Side-chain swaps in a nanobody modelled against human MAGUK p55 subfamily member 5

Target, MAGUK p55 subfamily member 5: GPLGSGETVKIVRIEKARDIPLGATVRNEMDSVIISRIVKGGAAEKSGLLHEGDEVLEINGIEIRGKDVNEVFDLLSDMHGTLTFVLIPS

Starting nanobody (VHH), numbered sequentially along the chain: QVQLVETGGGLVQPGGSLRLSCTASGFTFSKAPMTWYRQAPGKQRELVAVISSSETFINYTDSVRGRFTISRDNTKNMVYLQMNSLKPEDTAVYYCNVDFSDSWGQGTQVTVSS

Backbone model:
Amino acid sequence: GPLGSGETVKIVRIEKARDIPLGATVRNEMDSVIISRIVKGGAAEKSGLLHEGDEVLEINGIEIRGKDVNEVFDLLSDMHGTLTFVLIPS
Amino acid sequence: QVQLVETGGGLVQPGGSLRLSCTASGFTFSKAPMTWYRQAPGKQRELVAVISSSETFINYTDSVRGRFTISRDNTKNMVYLQMNSLKPEDTAVYYCNVDFSDSWGQGTQVTVSS
């Protein structure tokens, strides 16, 4: 069915330099990948665009839902520049 | 599964030095930037230093710049933090991690006290 009837997706763009971590951690909740922590000093905190509890659906066109978080770490460990997130806000 | 093991913390006097080590596994270490964080009681975990996989991009939070040096050994899957000129405000549990990982080690306690 449709992506969460009554759910609204949000698209945000965060600039991530190679010398600053994103500073957002994730966990699995069933097939969902949920932002679990925002770390002080990282690009996520500075942007103010990611929050604990947000579900991450895609990053830069890469499907995140359904992936184990360890796959996410390997896939995204080297990303920098403009990161486009598709989210379901908490 | 990402696993991080931090060592090297201890009790030191102001002006002293410590060298922290972190052994990492469960991801492709040589492709990943590594970050040291710290957390004092009652405070948010905060960035301390970051080093890119190639070691060509290194950065520090302002309060430690010039005093702390991050380095890595990709052949041993290790990242280090050399901490010089330690101050009481550096007192915290120190953690290493890779971006996105919510798998944290126990951390290593650094206590700077006269």

All structures and binding changes described here were predicted by a computational model, and none was measured.

(1) The first variant carried N59I in CDR2 of the nanobody, where the asparagine had rested against D19 in a target loop. It underperformed the starting design in silico. The model could not place the variant on the target with confidence, so no new contacts could be read. Isoleucine is branched and cannot form hydrogen bonds, which may have made it a poor neighbor for an aspartate.

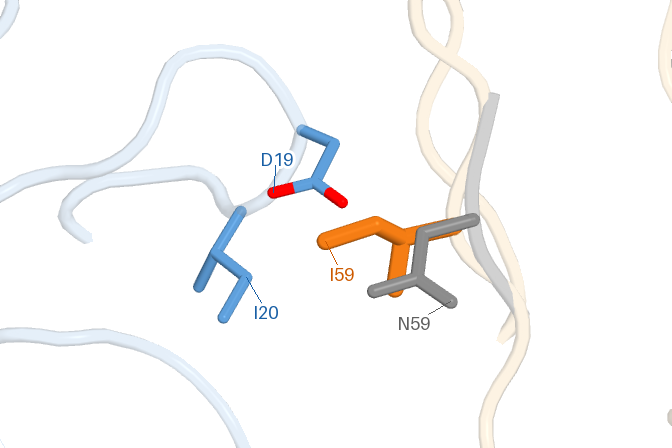
N59I near target D19 and I20, with the variant laid onto the earlier design's pose and, as in all close-ups, the old side chain gray, the new one orange and target residues blue. Here and below, any dashes link polar atoms that lie close in one sampled model; the discussion ignores those that don't recur across predictions.

(2) F57Y added a hydroxyl to a CDR2 ring that had lain against target R18 and D19. This swap was computed to be unfavorable, and the starting sequence remained the working design. No reliable complex emerged, leaving it unexplained why such a small polar addition was not tolerated beside charged residues.

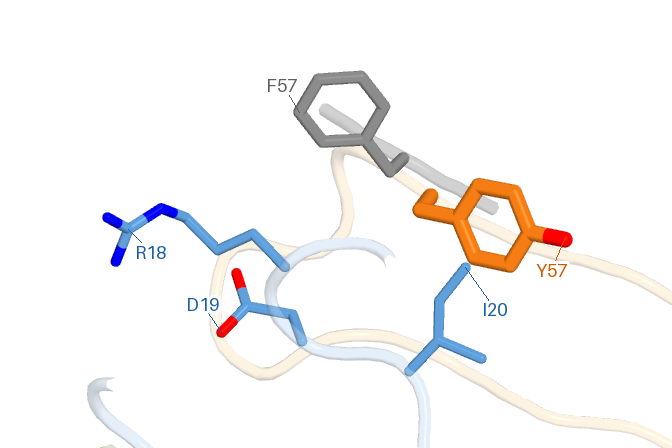
F57Y with target R18, D19 and I20.

(3) N59R put a long, positively charged side chain in place of the nanobody asparagine that touched target D19. The variant underperformed in silico. Its binding mode was uncertain, and there was no evidence for the salt bridge that arginine might in principle form with D19. Taken with N59I, this suggested that the site suited a compact polar residue better than a hydrophobic or a long charged one.

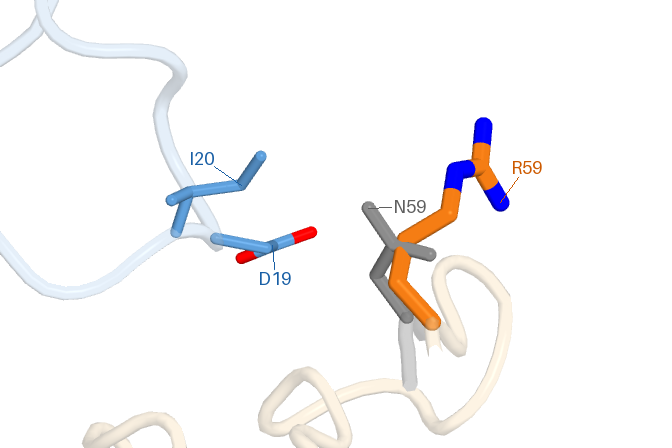
N59R beside target D19 and I20.

(4) V50I lengthened a CDR2 side chain that had been in contact with target D19 and P21. The model computed the swap to be unfavorable and did not settle on a docked arrangement. Valine may already have filled the space against this loop, leaving little room for another methylene group.

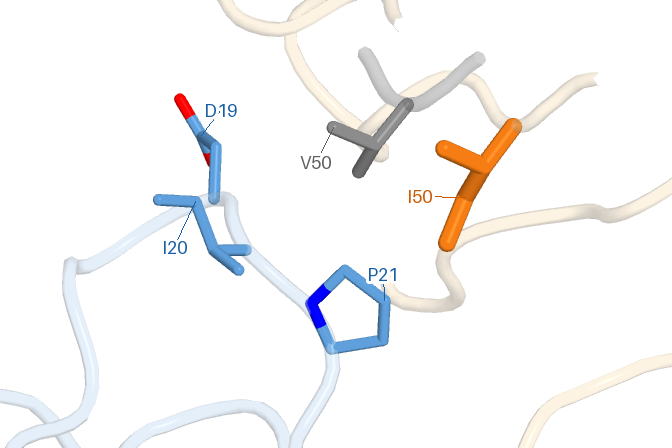
V50I and the target stretch D19, I20 and P21.

(5) F100R replaced a CDR3 phenylalanine that had sat among target L22, V26, F73 and L76 while its backbone hydrogen-bonded to strand residues A24 and V26. In silico, the arginine variant underperformed the working design. It yielded no trustworthy pose. The likely cause was the cost of exchanging an aromatic ring for a charged group in a hydrophobic pocket between the target's strand and helix.

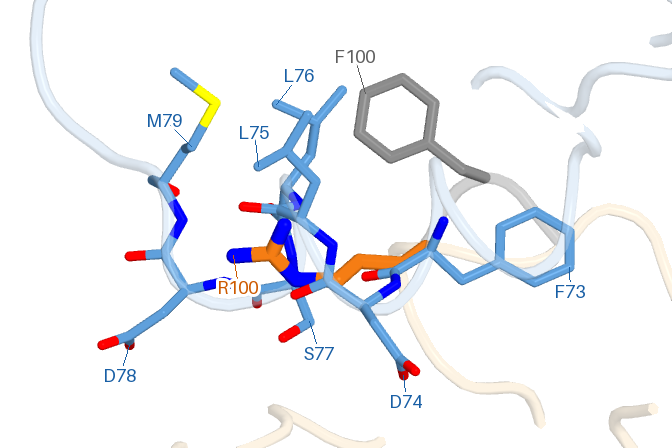
F100R, laid onto the earlier design's pose, with target residues F73 through M79.

(6) D102N removed the charge from a CDR3 aspartate that had leaned on target T25 and hydrogen-bonded to both T25 and S36. The change was computed to be unfavorable. Although the two side chains are nearly the same size, the complex could no longer be modelled with confidence. The target's hydroxyl groups may have preferred a carboxylate, which accepts hydrogen bonds more strongly than an amide.

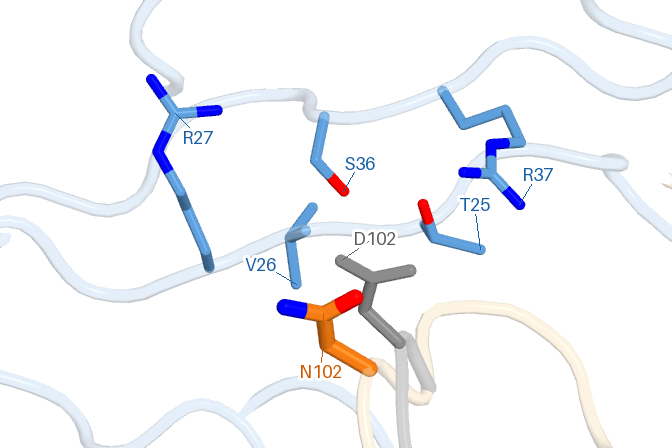
D102N among target T25, V26, R27, S36 and R37.

(7) D99T altered another CDR3 aspartate, which had touched target P21 and L22 and hydrogen-bonded to the backbone of L22 and G23. This variant underperformed in silico, so the working design was still the starting sequence. Its position on the target was unresolved. A carboxylate is well suited to receiving hydrogen bonds from backbone NH groups in a loop, and the shorter, neutral threonine probably could not reproduce that arrangement.

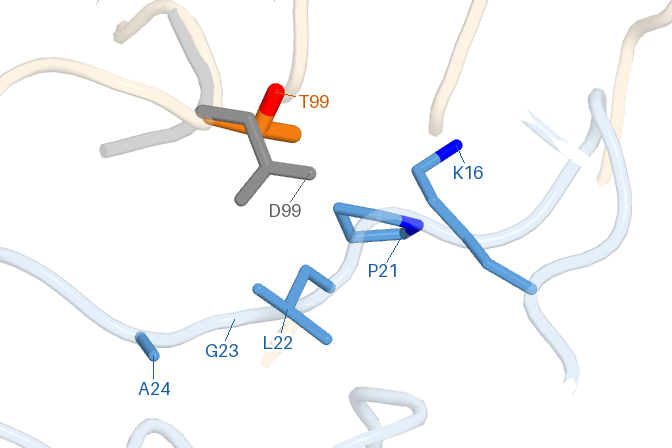
D99T, overlaid on the earlier design's pose, with target K16, P21, L22, G23 and A24.

(8) T56D introduced a negative charge at a CDR2 position that had made no persistent contact with the target. The variant outperformed the starting sequence in silico and became the working design. D56 likewise formed no lasting contact, although W104 in the nanobody framework now touched target T25. The contacts at position 56 did not explain the gain, though longer-range attraction to target R18 was one possibility.

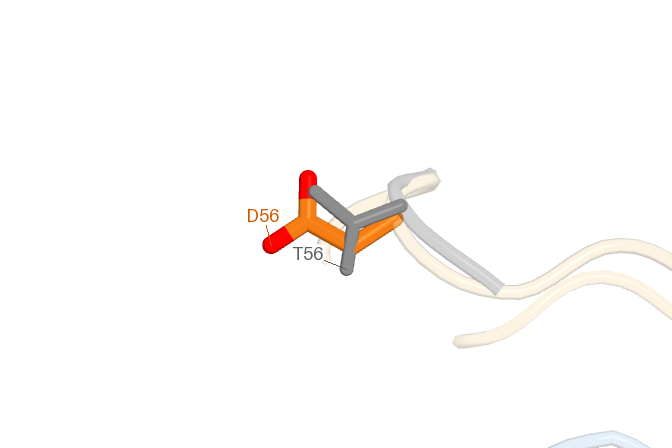
T56D, with no target residue close enough to be drawn.

(9) F100Y added a hydroxyl to the CDR3 ring, which in the working design contacted target L22, V26, I59, F73 and L76. The swap was computed to be favorable and was carried forward with T56D. Y100 kept the backbone hydrogen bonds to A24 and V26 and the contacts with L22, V26, F73 and L76. Its contact with target I59 was absent from this model, as was that between nanobody W104 and target T25. Set against F100R, the result suggested that the pocket needed an aromatic ring but could accept a polar tip. No new hydrogen bond appeared to account for tyrosine's advantage.

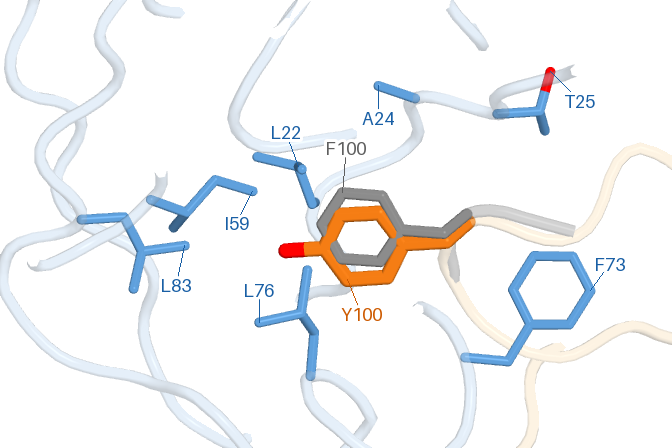
F100Y surrounded by target L22, A24, T25, I59, F73, L76 and L83.

(10) F27Q exchanged a CDR1 phenylalanine that had only grazed D74 on the target helix. The variant underperformed the working design by a wide margin in silico. No dependable complex was predicted, and losing so light a contact seemed too little to explain this. A phenylalanine here often helps to support CDR1 in antibody domains, so the swap may have disturbed the nanobody's own shape.

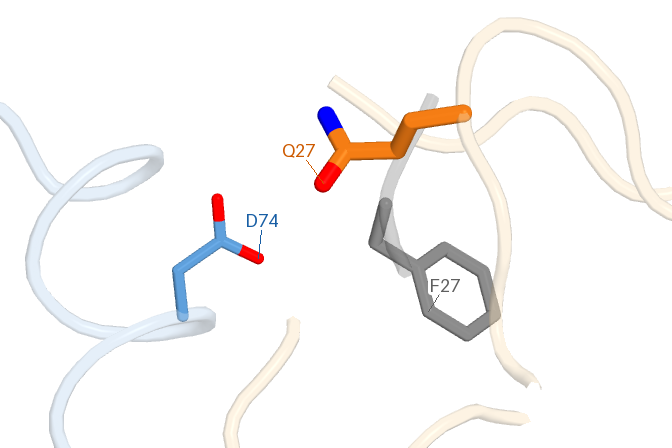
F27Q near target D74, with the variant laid onto the earlier design's pose.

(11) F57K placed a flexible, positively charged side chain where the CDR2 ring had lain against target R18 and D19. It was computed to be strongly favorable, and the working design became T56D/F57K/F100Y. K57 still contacted R18 and D19, and the neighboring nanobody residue D56 now formed a salt bridge with R18. Nanobody W104 gained contacts with target T25 and V39, while a hydrogen bond from nanobody N59 to D19 was lost. Replacing the bulky ring, which F57Y had retained, may have let D56 reach R18. Lysine's charge may also have suited D19, although no salt bridge between them was seen.

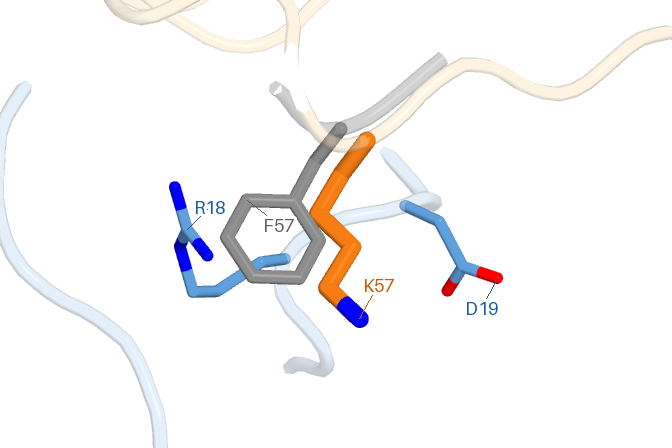
F57K with target R18 and D19.

(12) S101F enlarged a CDR3 serine that had touched F73 on the target helix. The resulting variant underperformed in silico. F101 reached target V69 and N70 as well as F73, nanobody F27 and A32 came against F73, and the backbone of nanobody K31 hydrogen-bonded to target S77. However, nanobody V2 lost its contact with F73, and nanobody T28 lost its hydrogen bonds to target D74. The ring apparently shifted the way CDR1 met the helix, and the added packing did not make up for what was displaced.

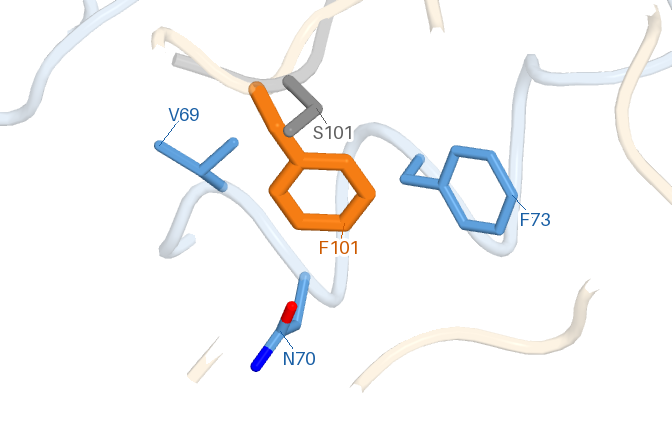
S101F next to target V69, N70 and F73.

(13) D102E kept the charge but lengthened the CDR3 side chain that hydrogen-bonded to target T25 and S36. The computed effect was strongly unfavorable. E102 retained the bond to S36 and touched target R27, but it no longer engaged T25. Nanobody framework residue Q44 also lost its hydrogen bond to the backbone of target I38. The extra methylene probably carried the carboxylate past T25. Together with D102N, this implied that both charge and reach mattered here.

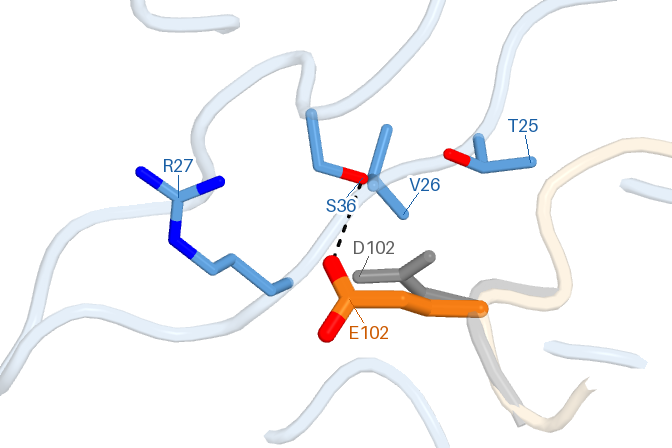
D102E with target T25, V26, R27 and S36.

(14) P33I replaced a CDR1 proline that had made only glancing contact with target S77. In silico, this variant greatly underperformed the working design. I33 touched target R18, but nanobody N59 lost a hydrogen bond to the backbone of target D19. Nanobody Y100 also lost contact with target V26 and I59, both of which it touched in the working design. The bulkier side chain, or the loss of proline's backbone restraint, may have unsettled the fit of the neighboring loops.

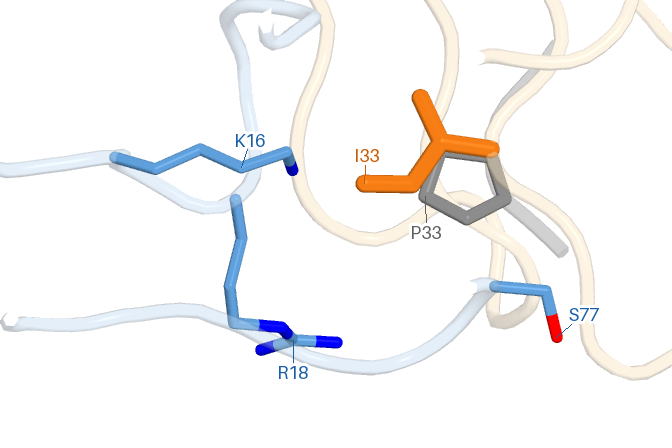
P33I with target K16, R18 and S77.

(15) I58T put a smaller, polar residue at a CDR2 position that had no regular contact with the target. The swap was computed to be unfavorable. T58 merely brushed target D19, and the contacts offered no clear explanation. Isoleucine may have helped to hold CDR2 in shape through packing within the nanobody.

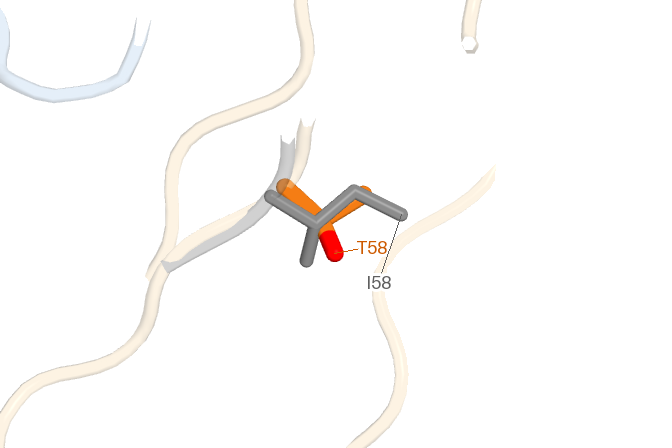
I58T, with no target residue near enough to be shown.

(16) D102W substituted a large aromatic side chain for the CDR3 aspartate bonded to target T25 and S36. It underperformed severely in silico. The model found no convincing way to dock this variant. Tryptophan lacks both the charge and the short reach of aspartate, so the result agreed with D102N and D102E in pointing to a small, geometrically demanding polar site.

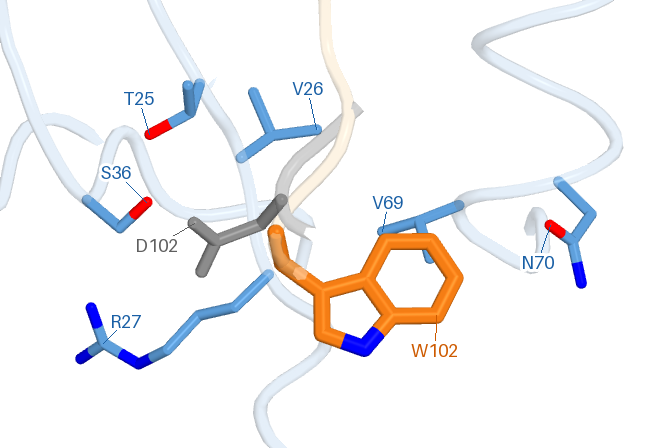
D102W with target T25, V26, R27, S36, V69 and N70.

(17) D56T restored the original threonine in CDR2, where the aspartate by now formed a salt bridge with target R18. The reversion was computed to be highly unfavorable. T56 made no sustained target contact, nanobody T28 lost its hydrogen bonds to target D74, and nanobody T35 no longer touched target P21. Because K57 and Y100 were unchanged, this variant showed that D56 contributed in its own right, probably by anchoring CDR2 to R18.

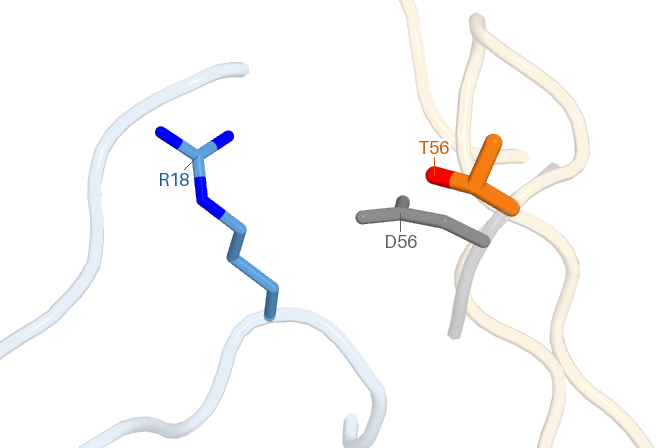
D56T near target R18.

The best design overall was T56D/F57K/F100Y, which far outperformed the starting nanobody in silico and had a confidently predicted interface.

Final nanobody: QVQLVETGGGLVQPGGSLRLSCTASGFTFSKAPMTWYRQAPGKQRELVAVISSSEDKINYTDSVRGRFTISRDNTKNMVYLQMNSLKPEDTAVYYCNVDYSDSWGQGTQVTVSS

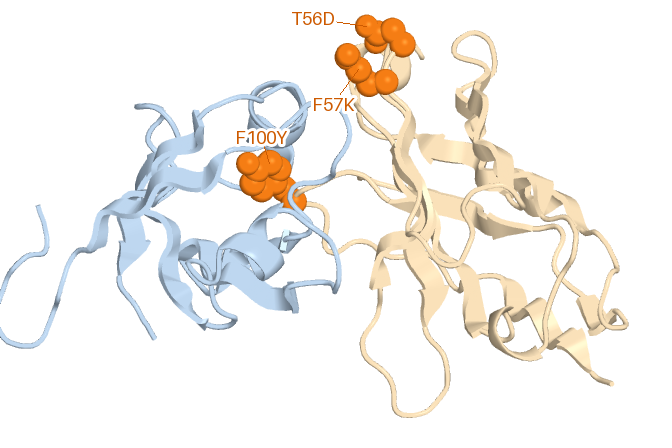
The whole final complex, with the target pale blue, the nanobody pale orange and the side chains that differ from the start shown as orange spheres.

Taken together, the predictions favored a CDR3 that paired its backbone with target A24 and V26 and placed an aromatic ring in the pocket formed by target L22, V26, I59, F73 and L76. At that nanobody position, 100, tyrosine was preferred to phenylalanine, and arginine was disfavored. Aspartate was favored on both sides of it, with D99 binding the backbone of target L22 and G23, and D102 binding target T25 and S36. At position 101, a small serine suited the helix face better than phenylalanine.

Against the charged target loop at R18 and D19, the predictions favored an acid at nanobody position 56, lysine over an aromatic ring at 57, a compact asparagine at 59 and valine over isoleucine at 50. Framework residues Y37, Q44 to L47 and W104 extended the modelled interface, mainly along target R37 to G41, but were not varied. The changes to avoid, on these predictions, were neutralizing or lengthening the interface aspartates, adding bulk where the fit was already close, and replacing nanobody F27, P33 or I58 merely because they made little contact with the target.